# Design review: a nanobody against a DUF3757 domain-containing protein

The nanobody covered a surface of the DUF3757 domain-containing protein built mostly from β-strands. Leucine, isoleucine and valine side chains gave this surface a hydrophobic character, alongside several charged residues and a loop bearing a phenylalanine.

Target sequence: MIKKIVCMCLLAAAGIAQAKADQGCPYPSSIRYVQGYFQATDGQVHWRSSEVGHRDFIDVFIGALFTPGKGQERVDGYLERCIYRTGGGQVVALRYGGSREVDSMSLTGTLHWRLASDAFGQPAYICQDSQPDNCSFTVRHSKP

Starting nanobody: EVQLVESGGGLVQAGGSLRLSCVASGISNRLNMMAWYRQPPGNERDWVATITIIETSSADSVKGRFTVSRDNAKNTLYLQMNSLEPEDTATYYCWDSERIIWGQGTLVTVSS

Structure prediction before any mutation:
Amino acid sequence: MIKKIVCMCLLAAAGIAQAKADQGCPYPSSIRYVQGYFQATDGQVHWRSSEVGHRDFIDVFIGALFTPGKGQERVDGYLERCIYRTGGGQVVALRYGGSREVDSMSLTGTLHWRLASDAFGQPAYICQDSQPDNCSFTVRHSKP
Amino acid sequence: EVQLVESGGGLVQAGGSLRLSCVASGISNRLNMMAWYRQPPGNERDWVATITIIETSSADSVKGRFTVSRDNAKNTLYLQMNSLEPEDTATYYCWDSERIIWGQGTLVTVSS
């Protein structure tokens, strides 16, 4: 009789709690066309497009753009836009907003953000992922 | 105080080509998302094409004929228009999504 030894590997979880709330781009299903704008609300965070002349819907997430504040740094910059394609094929962007003024934004999800050049040859980070919340970042708000 | 100035419009025969330019002036801000729109005489303004640093996209009516591009050294966005048709007759506008500003437009007239 051969007894099978069941080896249970207990992984000791190093309890490194994530000290910050990461945010991502809103999912297409959460974005609504309201009063000429594509908008999404998540608690105190409000995403809003520029004015769009015709009612439509957000079909697919294309990606996100981040502008470094200094050089190629992933910290203390700004997420420019979350970018989508509509059902009609138009590309639109939603801008981060909320009730509190933003001081800066910093990238998280390091594997999802790729360094590139913007239209003027300046450093920018691009996130192209099918899951918009993988394009993650944190926000530092200005103190009143 | 960013301003967008379109140029390159004019009269062209059907089947011809034009290249439109949109020069951004007044600041060092980024132009990460720009678009072209057109307004045919007596009609509403229609989306033509959009460029981002991720990809370009264009309306079905111009796909394969119109190409957006950029020249970073000149702060200039281009619309290359090939195989022009009389239905392409319109005033063409450049649009900056970050600052929500329009250019003044450039007229394109395509004759048969």
């Amino acid at each position: 009789m051969i007894k099978k030894i069941v080896c249970m590997c207990l992984l000791a979880a190093a309890g490194i709690a994530q000290a910050k709330a990461d945010q991502g781009c809103p999912y297409p299903s959460s974005i609504r066309y309201v009063q000429g704008y594509f908008q999404a609300t998540d608690g105190q965070v409000h995403w809003r497009s520029s004015e769009v002349g015709h009612r439509d819907f957000i079909d697919v997430f294309i990606g996100a753009l981040f502008t470094p504040g200094k050089g190629q740094e992933r910290v203390d910059g700004y997420l420019e836009r979350c970018i989508y394609r509509t059902g009609g094929g138009q590309v639109v962007a939603l801008r981060y907003g909320g009730s509190r003024e933003v001081d800066s934004m910093s990238l998280t999800g390091t594997l999802h953000w790729r360094l590139a050049s913007d239209a003027f040859g300046q450093p920018a980070y691009i996130c192209q992922d099918s899951q918009p919340d993988n394009c993650s970042f944190t926000v530092r708000h200005s103190k009143p | 105080e960013v301003q967008l100035v379109e140029s390159g419009g004019g009269l062209v025969q059907a089947g011809g080509s034009l290249r439109l330019s949109c020069v951004a002036s007044g600041i060092s801000n980024r132009l990460n998302m720009m678009a072209w729109y057109r307004q045919p005489p007596g009609n509403e303004r229609d989306w033509v094409a959009t460029i981002t640093i991720i990809e370009t996209s264009s309306a079905d009516s111009v796909k394969g004929r119109f190409t957006v591009s950029r020249d970073n050294a000149k702060n200039t966005l281009y619309l290359q228009m090939n195989s022009l048709e009389p239905e392409d007759t319109a005033t063409y506008y450049c649009w900056d999504s970050e600052r929500i500003i329009w250019g003044q437009g450039t007229l394109v007239t395509v004759s048969s």

All structures and outcomes here were computed predictions, with nothing measured at the bench. Residues are numbered sequentially along each chain, not by an antibody scheme. Every substitution was in the binder, and each mutant was made from and compared with the incumbent, the best design up to that point.

## 1. p.Met33Tyr

The CDR1 substitution p.Met33Tyr ranked worse than the starting design and was dropped. Methionine had rested against target Val91, Val92 and Ala93. A rigid aromatic ring may have fitted this strand less easily than a flexible chain, but the mutant could not be placed reliably on the target, so its contacts were unknown.

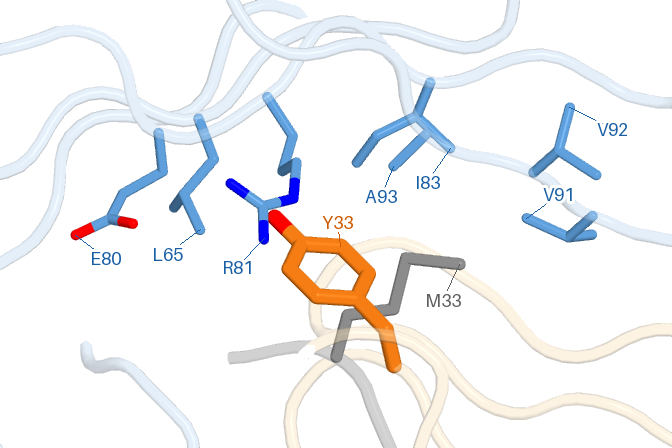
Binder p.Met33Tyr, with the old side chain in gray, the new one in orange, and target residues including Val91, Val92 and Ala93 in blue. Throughout, dashed lines are the polar contacts of just the one model drawn; the description keeps to bonds found in a majority of the models.

## 2. p.Ile53Leu

In CDR2, p.Ile53Leu came out about level with the incumbent and was not kept. Both isomers lay against target Leu65, Asp118 and Ile126, which suggested that this hydrophobic contact tolerated a change in branching.

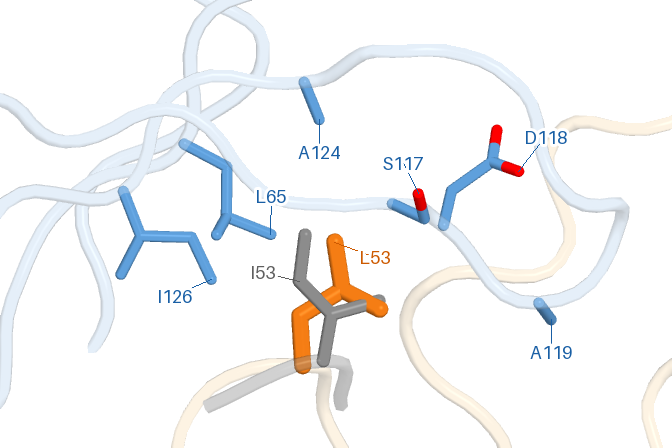
Binder p.Ile53Leu beside target Leu65, Asp118 and Ile126.

## 3. p.Asn32Lys + p.Ile54Val

The pair p.Asn32Lys + p.Ile54Val came out behind in the prediction, leaving the starting design in place. In CDR1, Asn32 had only grazed target Leu65, Thr67, Glu80, Asp118 and Ala119, while Ile54 in CDR2 had packed against target Gly63, Leu65, Ile126 and Gln128. No dependable arrangement of the mutant complex emerged. The added charge, the shorter hydrophobic side chain or both could have been responsible.

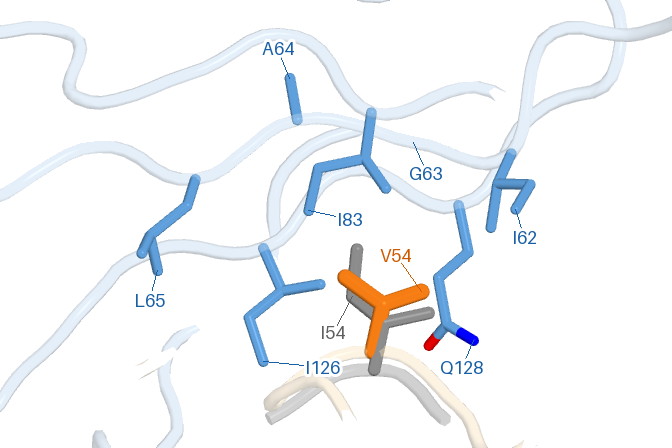
Binder p.Ile54Val among target Gly63, Leu65, Ile126 and Gln128.

## 4. p.Ser97Glu

With p.Ser97Glu in CDR3, the mutant ranked far better and became the incumbent. Serine had offered only a backbone hydrogen bond to target Arg81. Glutamate kept that bond and added a salt bridge to the same arginine, a hydrogen bond to target Ser50 and packing against target Ala93. Its greater reach and negative charge probably let it engage partners that serine had left unused. CDR1 also gained contacts, with binder Ser28, Leu31 and Asn32 meeting target Phe120, Leu65 and Ala119, respectively.

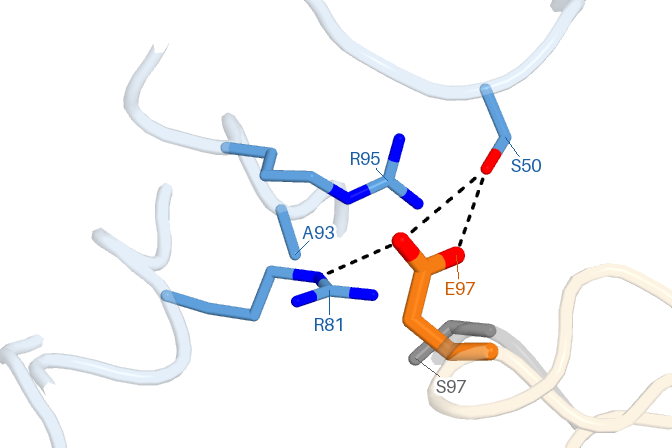
Binder p.Ser97Glu with target Ser50, Arg81, Ala93 and Arg95.

## 5. p.Leu31Phe

The CDR1 substitution p.Leu31Phe came out ahead in the prediction and was carried forward with Glu97. Leucine had contacted target Leu65, Glu80 and Arg81; phenylalanine retained Leu65 and Glu80 but exchanged Arg81 for Ala124. The broad ring may have covered these strands more fully.

Next door, binder Arg30 gained packing against target Asp118 and a main-chain hydrogen bond with target Ala119. Binder Glu97 added a backbone hydrogen bond to target Arg95, and binder Glu98 no longer sat near the like charge of target Glu80. These shifts may also have helped, although binder Asn32 and Glu97 lost some packing.

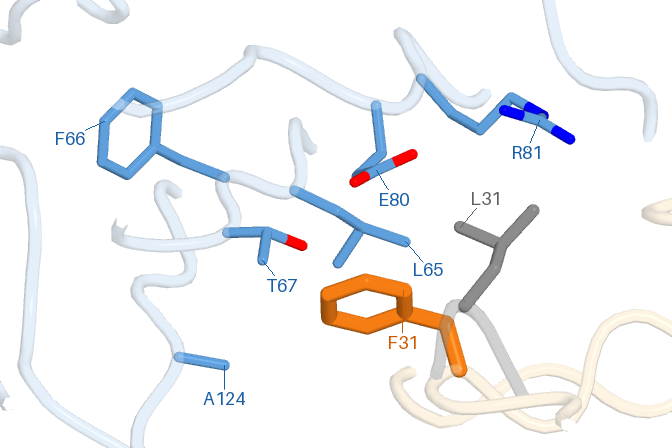
Binder p.Leu31Phe near target Leu65, Glu80, Arg81 and Ala124.

## 6. p.Thr50Tyr

The ranking was essentially unchanged by p.Thr50Tyr in CDR2, so threonine stayed. Either side chain leaned on target Val91, and the much larger tyrosine found no additional partner.

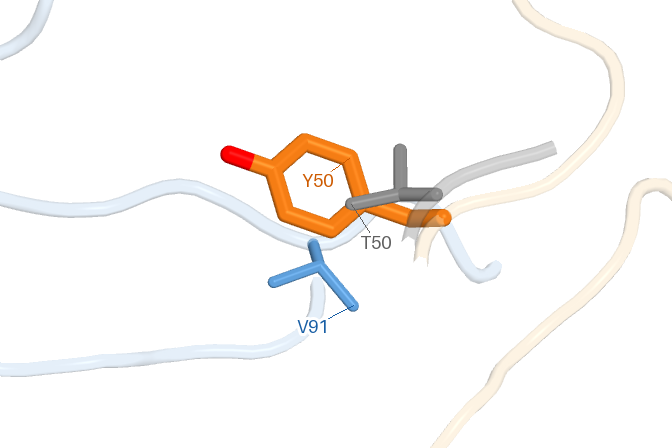
Binder p.Thr50Tyr next to target Val91.

## 7. p.Ile53Thr

The mutant carrying p.Ile53Thr ranked far worse and was discarded. In the incumbent, isoleucine had touched target Leu65 and Asp118, whereas threonine reached only Leu65. Binder Arg30 also lost its packing against target Asp118 and its main-chain bond with target Ala119. Since leucine had been tolerated earlier, this position probably needed more nonpolar bulk than threonine supplied, perhaps partly to support CDR1.

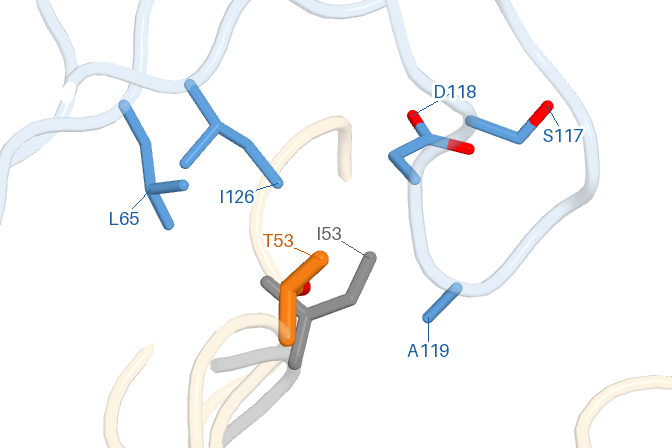
Binder p.Ile53Thr with target Leu65, Asp118, Ala119 and Ile126.

## 8. p.Thr52Gly

Introducing p.Thr52Gly into CDR2 put the mutant behind in the prediction, and the incumbent stood. Threonine had only brushed target Val91, and glycine made no lasting contact. Elsewhere, binder Phe31 lost target Ala124 while binder Ile54 picked up target Ile83. With so little direct contact at stake, added loop flexibility was a plausible cause.

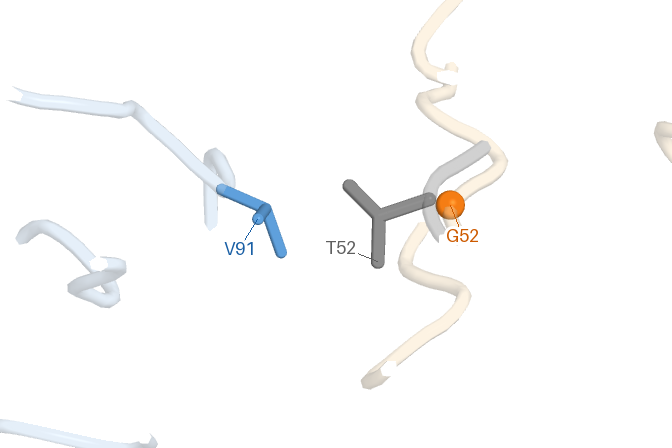
Binder p.Thr52Gly beside target Val91.

## 9. p.Asn32Ser

In CDR1, p.Asn32Ser ranked worse and was not adopted. Both residues made only glancing contact with target Ala119, so the local contacts did not explain the result. Binder Glu97 lost a salt bridge that it had made with target Arg95 in the incumbent, possibly an indirect effect.

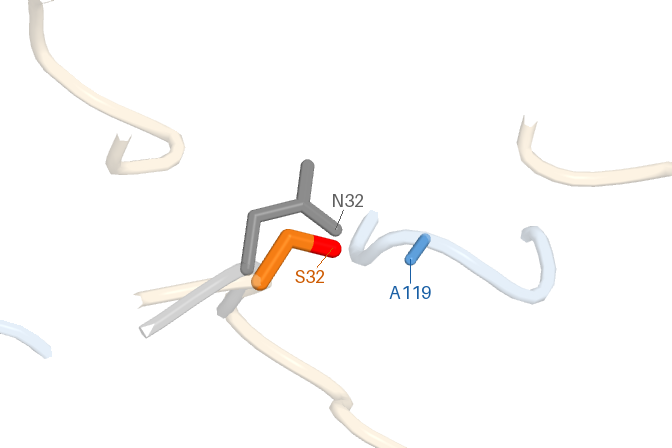
Binder p.Asn32Ser near target Ala119.

## 10. p.Phe31Leu + p.Ile54Val

Together, p.Phe31Leu + p.Ile54Val came out far behind in the prediction, and neither was kept. Phenylalanine had covered target Leu65, Glu80 and Ala124, but the restored leucine merely skimmed target Ala119. Isoleucine had spanned target Ile62, Gly63, Leu65, Ile126 and Gln128, of which valine held only Gln128. Binder Arg30 and Glu97 also lost polar contacts.

Shrinking both side chains took them off target Leu65, a likely source of the decline. Leucine had already ranked below phenylalanine at position 31, but the share due to valine could not be separated.

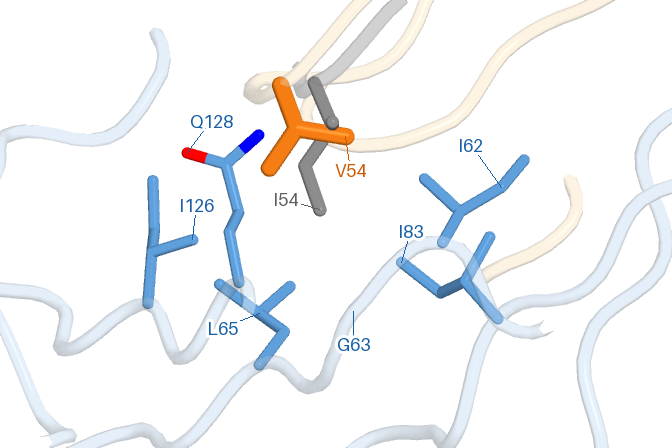
Binder p.Ile54Val with target Ile62, Gly63, Leu65, Ile126 and Gln128.

## 11. p.Trp95Lys

The CDR3 substitution p.Trp95Lys ranked far worse, so tryptophan remained. It had made only marginal contact with target Ser50, and lysine found no stable partner on the target. Losses appeared in every CDR: between binder Phe31 and target Ala124, binder Ser57 and target Gly89, and the backbone hydrogen bond from binder Glu97 to target Arg95. The large ring may have braced the binder's loops in a way that a flexible, charged chain could not.

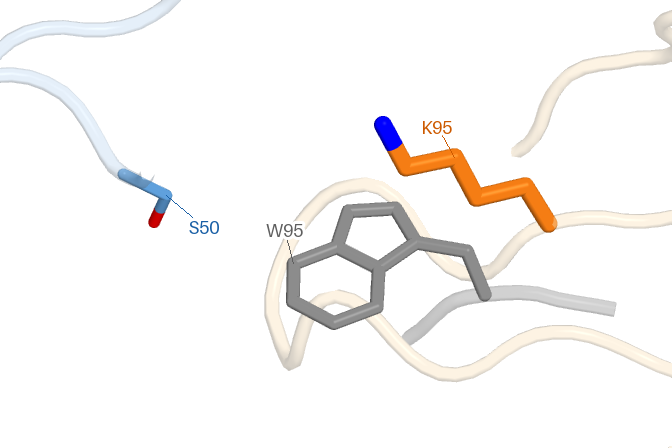
Binder p.Trp95Lys beside target Ser50.

## 12. p.Thr50Leu

With p.Thr50Leu, the mutant came out far behind the incumbent and was set aside. Leucine sat against target Val91 just as threonine had, and the contacts offered no explanation. Size alone was an unlikely cause, because tyrosine had been tolerated. Threonine and tyrosine share a hydroxyl group, but a role for it remained conjecture.

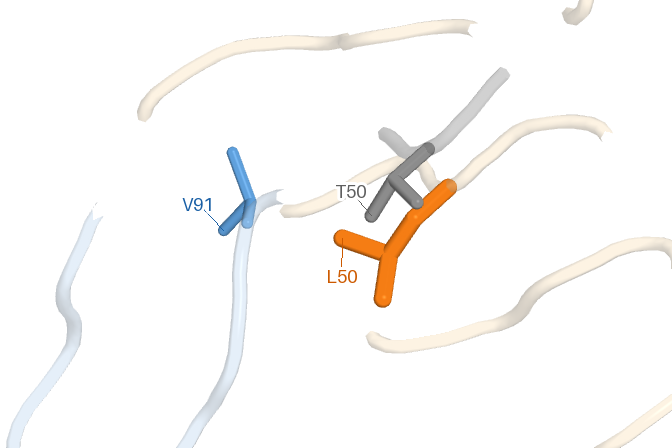
Binder p.Thr50Leu next to target Val91.

## 13. p.Ile54Phe + p.Ser57Ala

The CDR2 pair p.Ile54Phe + p.Ser57Ala ranked better and joined Phe31 and Glu97 in the incumbent. Phenylalanine preserved the contacts with target Ile62, Gly63, Leu65, Ile126 and Gln128 and extended to target Ile83. Alanine gave up serine's hydrogen bonds to the target backbone at Gly89 and Val91, touching those residues only lightly.

Binder Met33 shifted from target Ile83 to Leu65, while binder Glu97 regained target Ala93 and lost its bonds to target Arg95. Fuller coverage of the hydrophobic patch plausibly outweighed the lost polar contacts, though neither substitution was tested alone.

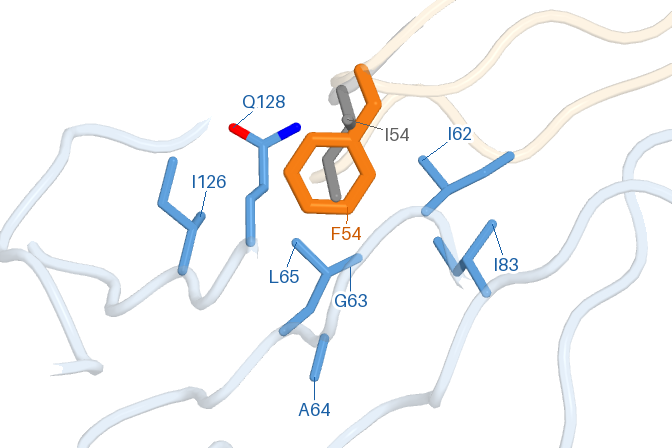
Binder p.Ile54Phe among target Ile62, Leu65, Ile83, Ile126 and Gln128.

## 14. p.Asn29Ser + p.Glu98Lys

Combining p.Asn29Ser + p.Glu98Lys left the ranking about the same, and the incumbent was retained. In CDR1, asparagine had lightly touched target Ala119 and Phe120, whereas serine hydrogen-bonded to target Asp118. Binder Arg30 meanwhile lost its salt bridge to that aspartate and its bond with target Ala119, gaining one to the backbone of target Ser117. In CDR3, glutamate had grazed target Arg81, and lysine stayed similarly peripheral near target Glu80, Arg81 and Arg95. The gains and losses appeared to cancel.

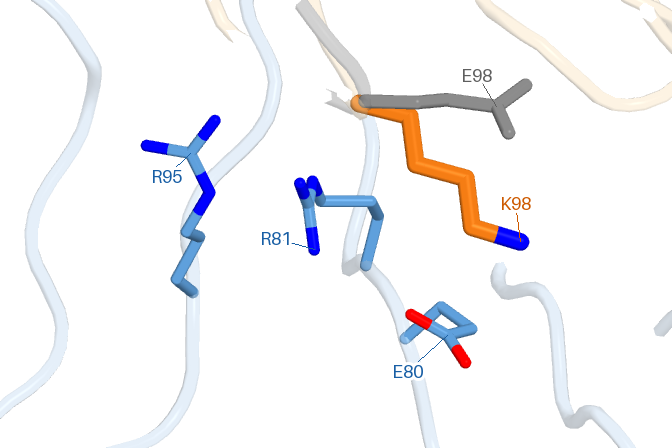
Binder p.Glu98Lys near target Glu80, Arg81 and Arg95.

## 15. p.Ser28Arg + p.Glu97Tyr

The mutant with p.Ser28Arg + p.Glu97Tyr ranked far worse and was not pursued. Serine in CDR1 had rested on target Phe120, while arginine held no consistent contact. Tyrosine bonded to the backbone of target Val91 but surrendered glutamate's interactions with target Ser50, Arg81 and Ala93. Losing the salt bridge was a likely contributor. However, binder Arg30 and Phe31 also lost contacts, and either substitution could have disturbed them.

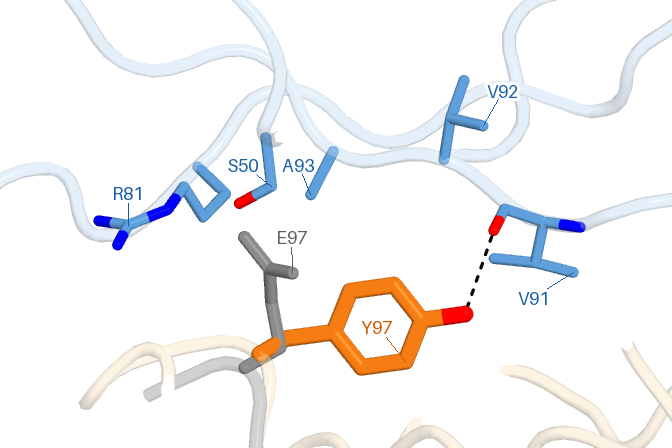
Binder p.Glu97Tyr with target Ser50, Arg81, Val91 and Ala93.

## 16. p.Phe54His + p.Glu55Pro

In CDR2, p.Phe54His + p.Glu55Pro came out far behind in the prediction, and the incumbent held. The more polar histidine kept target Ile83 and Gln128 but not Ile62, Gly63, Leu65 or Ile126. Glutamate had packed against target Ile62 and Val91 and formed a salt bridge with target Arg85; proline sustained none of this. Reduced hydrophobic coverage, the missing charge pair and proline's backbone constraint could each have contributed.

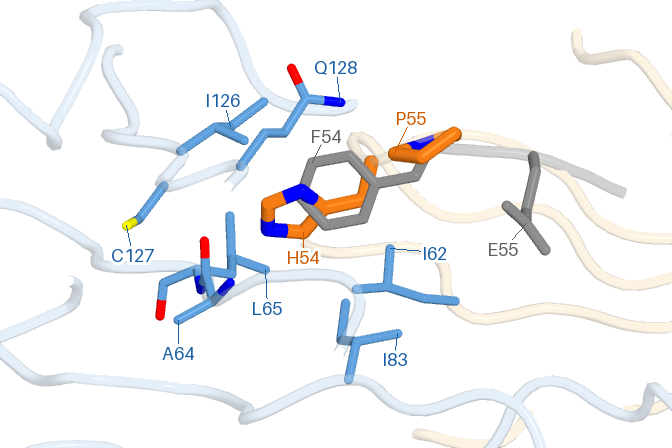
Binder p.Phe54His + p.Glu55Pro with target Ile62, Leu65, Ile83, Ile126 and Gln128.

## The final design

The best design carried p.Leu31Phe + p.Ile54Phe + p.Ser57Ala + p.Ser97Glu. It ranked far better than the starting nanobody, and its interface was predicted with confidence.

Final sequence: EVQLVESGGGLVQAGGSLRLSCVASGISNRFNMMAWYRQPPGNERDWVATITIFETASADSVKGRFTVSRDNAKNTLYLQMNSLEPEDTATYYCWDEERIIWGQGTLVTVSS

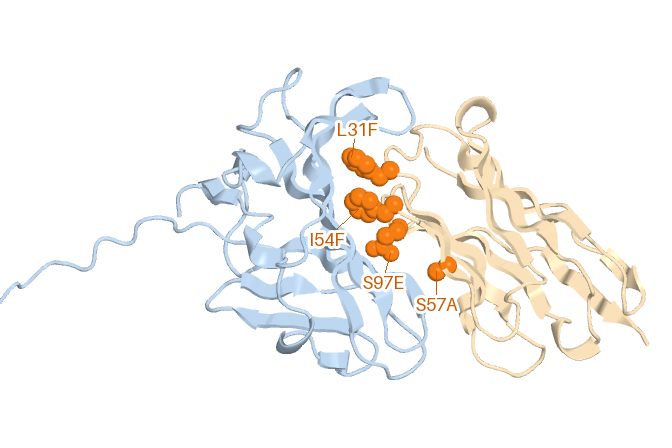
The whole final complex, with the target in pale blue, the binder in pale orange and the side chains that differ from the start as orange spheres.

## What the predictions favored

The predictions favored broad hydrophobic coverage around target Leu65. The binder supplied it with phenylalanine at position 31, a sizeable aliphatic residue at 53, methionine at 33 and phenylalanine at 54, the last tested only alongside Ala57.

They also favored charge pairing around that patch, most clearly glutamate at binder position 97 facing target Arg81 and Ser50. Binder Glu55 paired with target Arg85, and binder Arg30 with target Asp118, although neither was varied alone. The framework contacts went untested, including binder Tyr37 and Trp47 at target Gln90 and binder Asn72 at target Ala119.

The changes to avoid were threonine at binder position 53, tyrosine at 33 and leucine at 50. Valine or histidine at 54, proline at 55, tyrosine at 97, arginine at 28 and lysine at 32 were also suspect, on evidence from paired substitutions only. Sparse contact did not make a position free to change: the predictions favored keeping binder Asn32, Thr52 and especially Trp95, even though each scarcely met the target.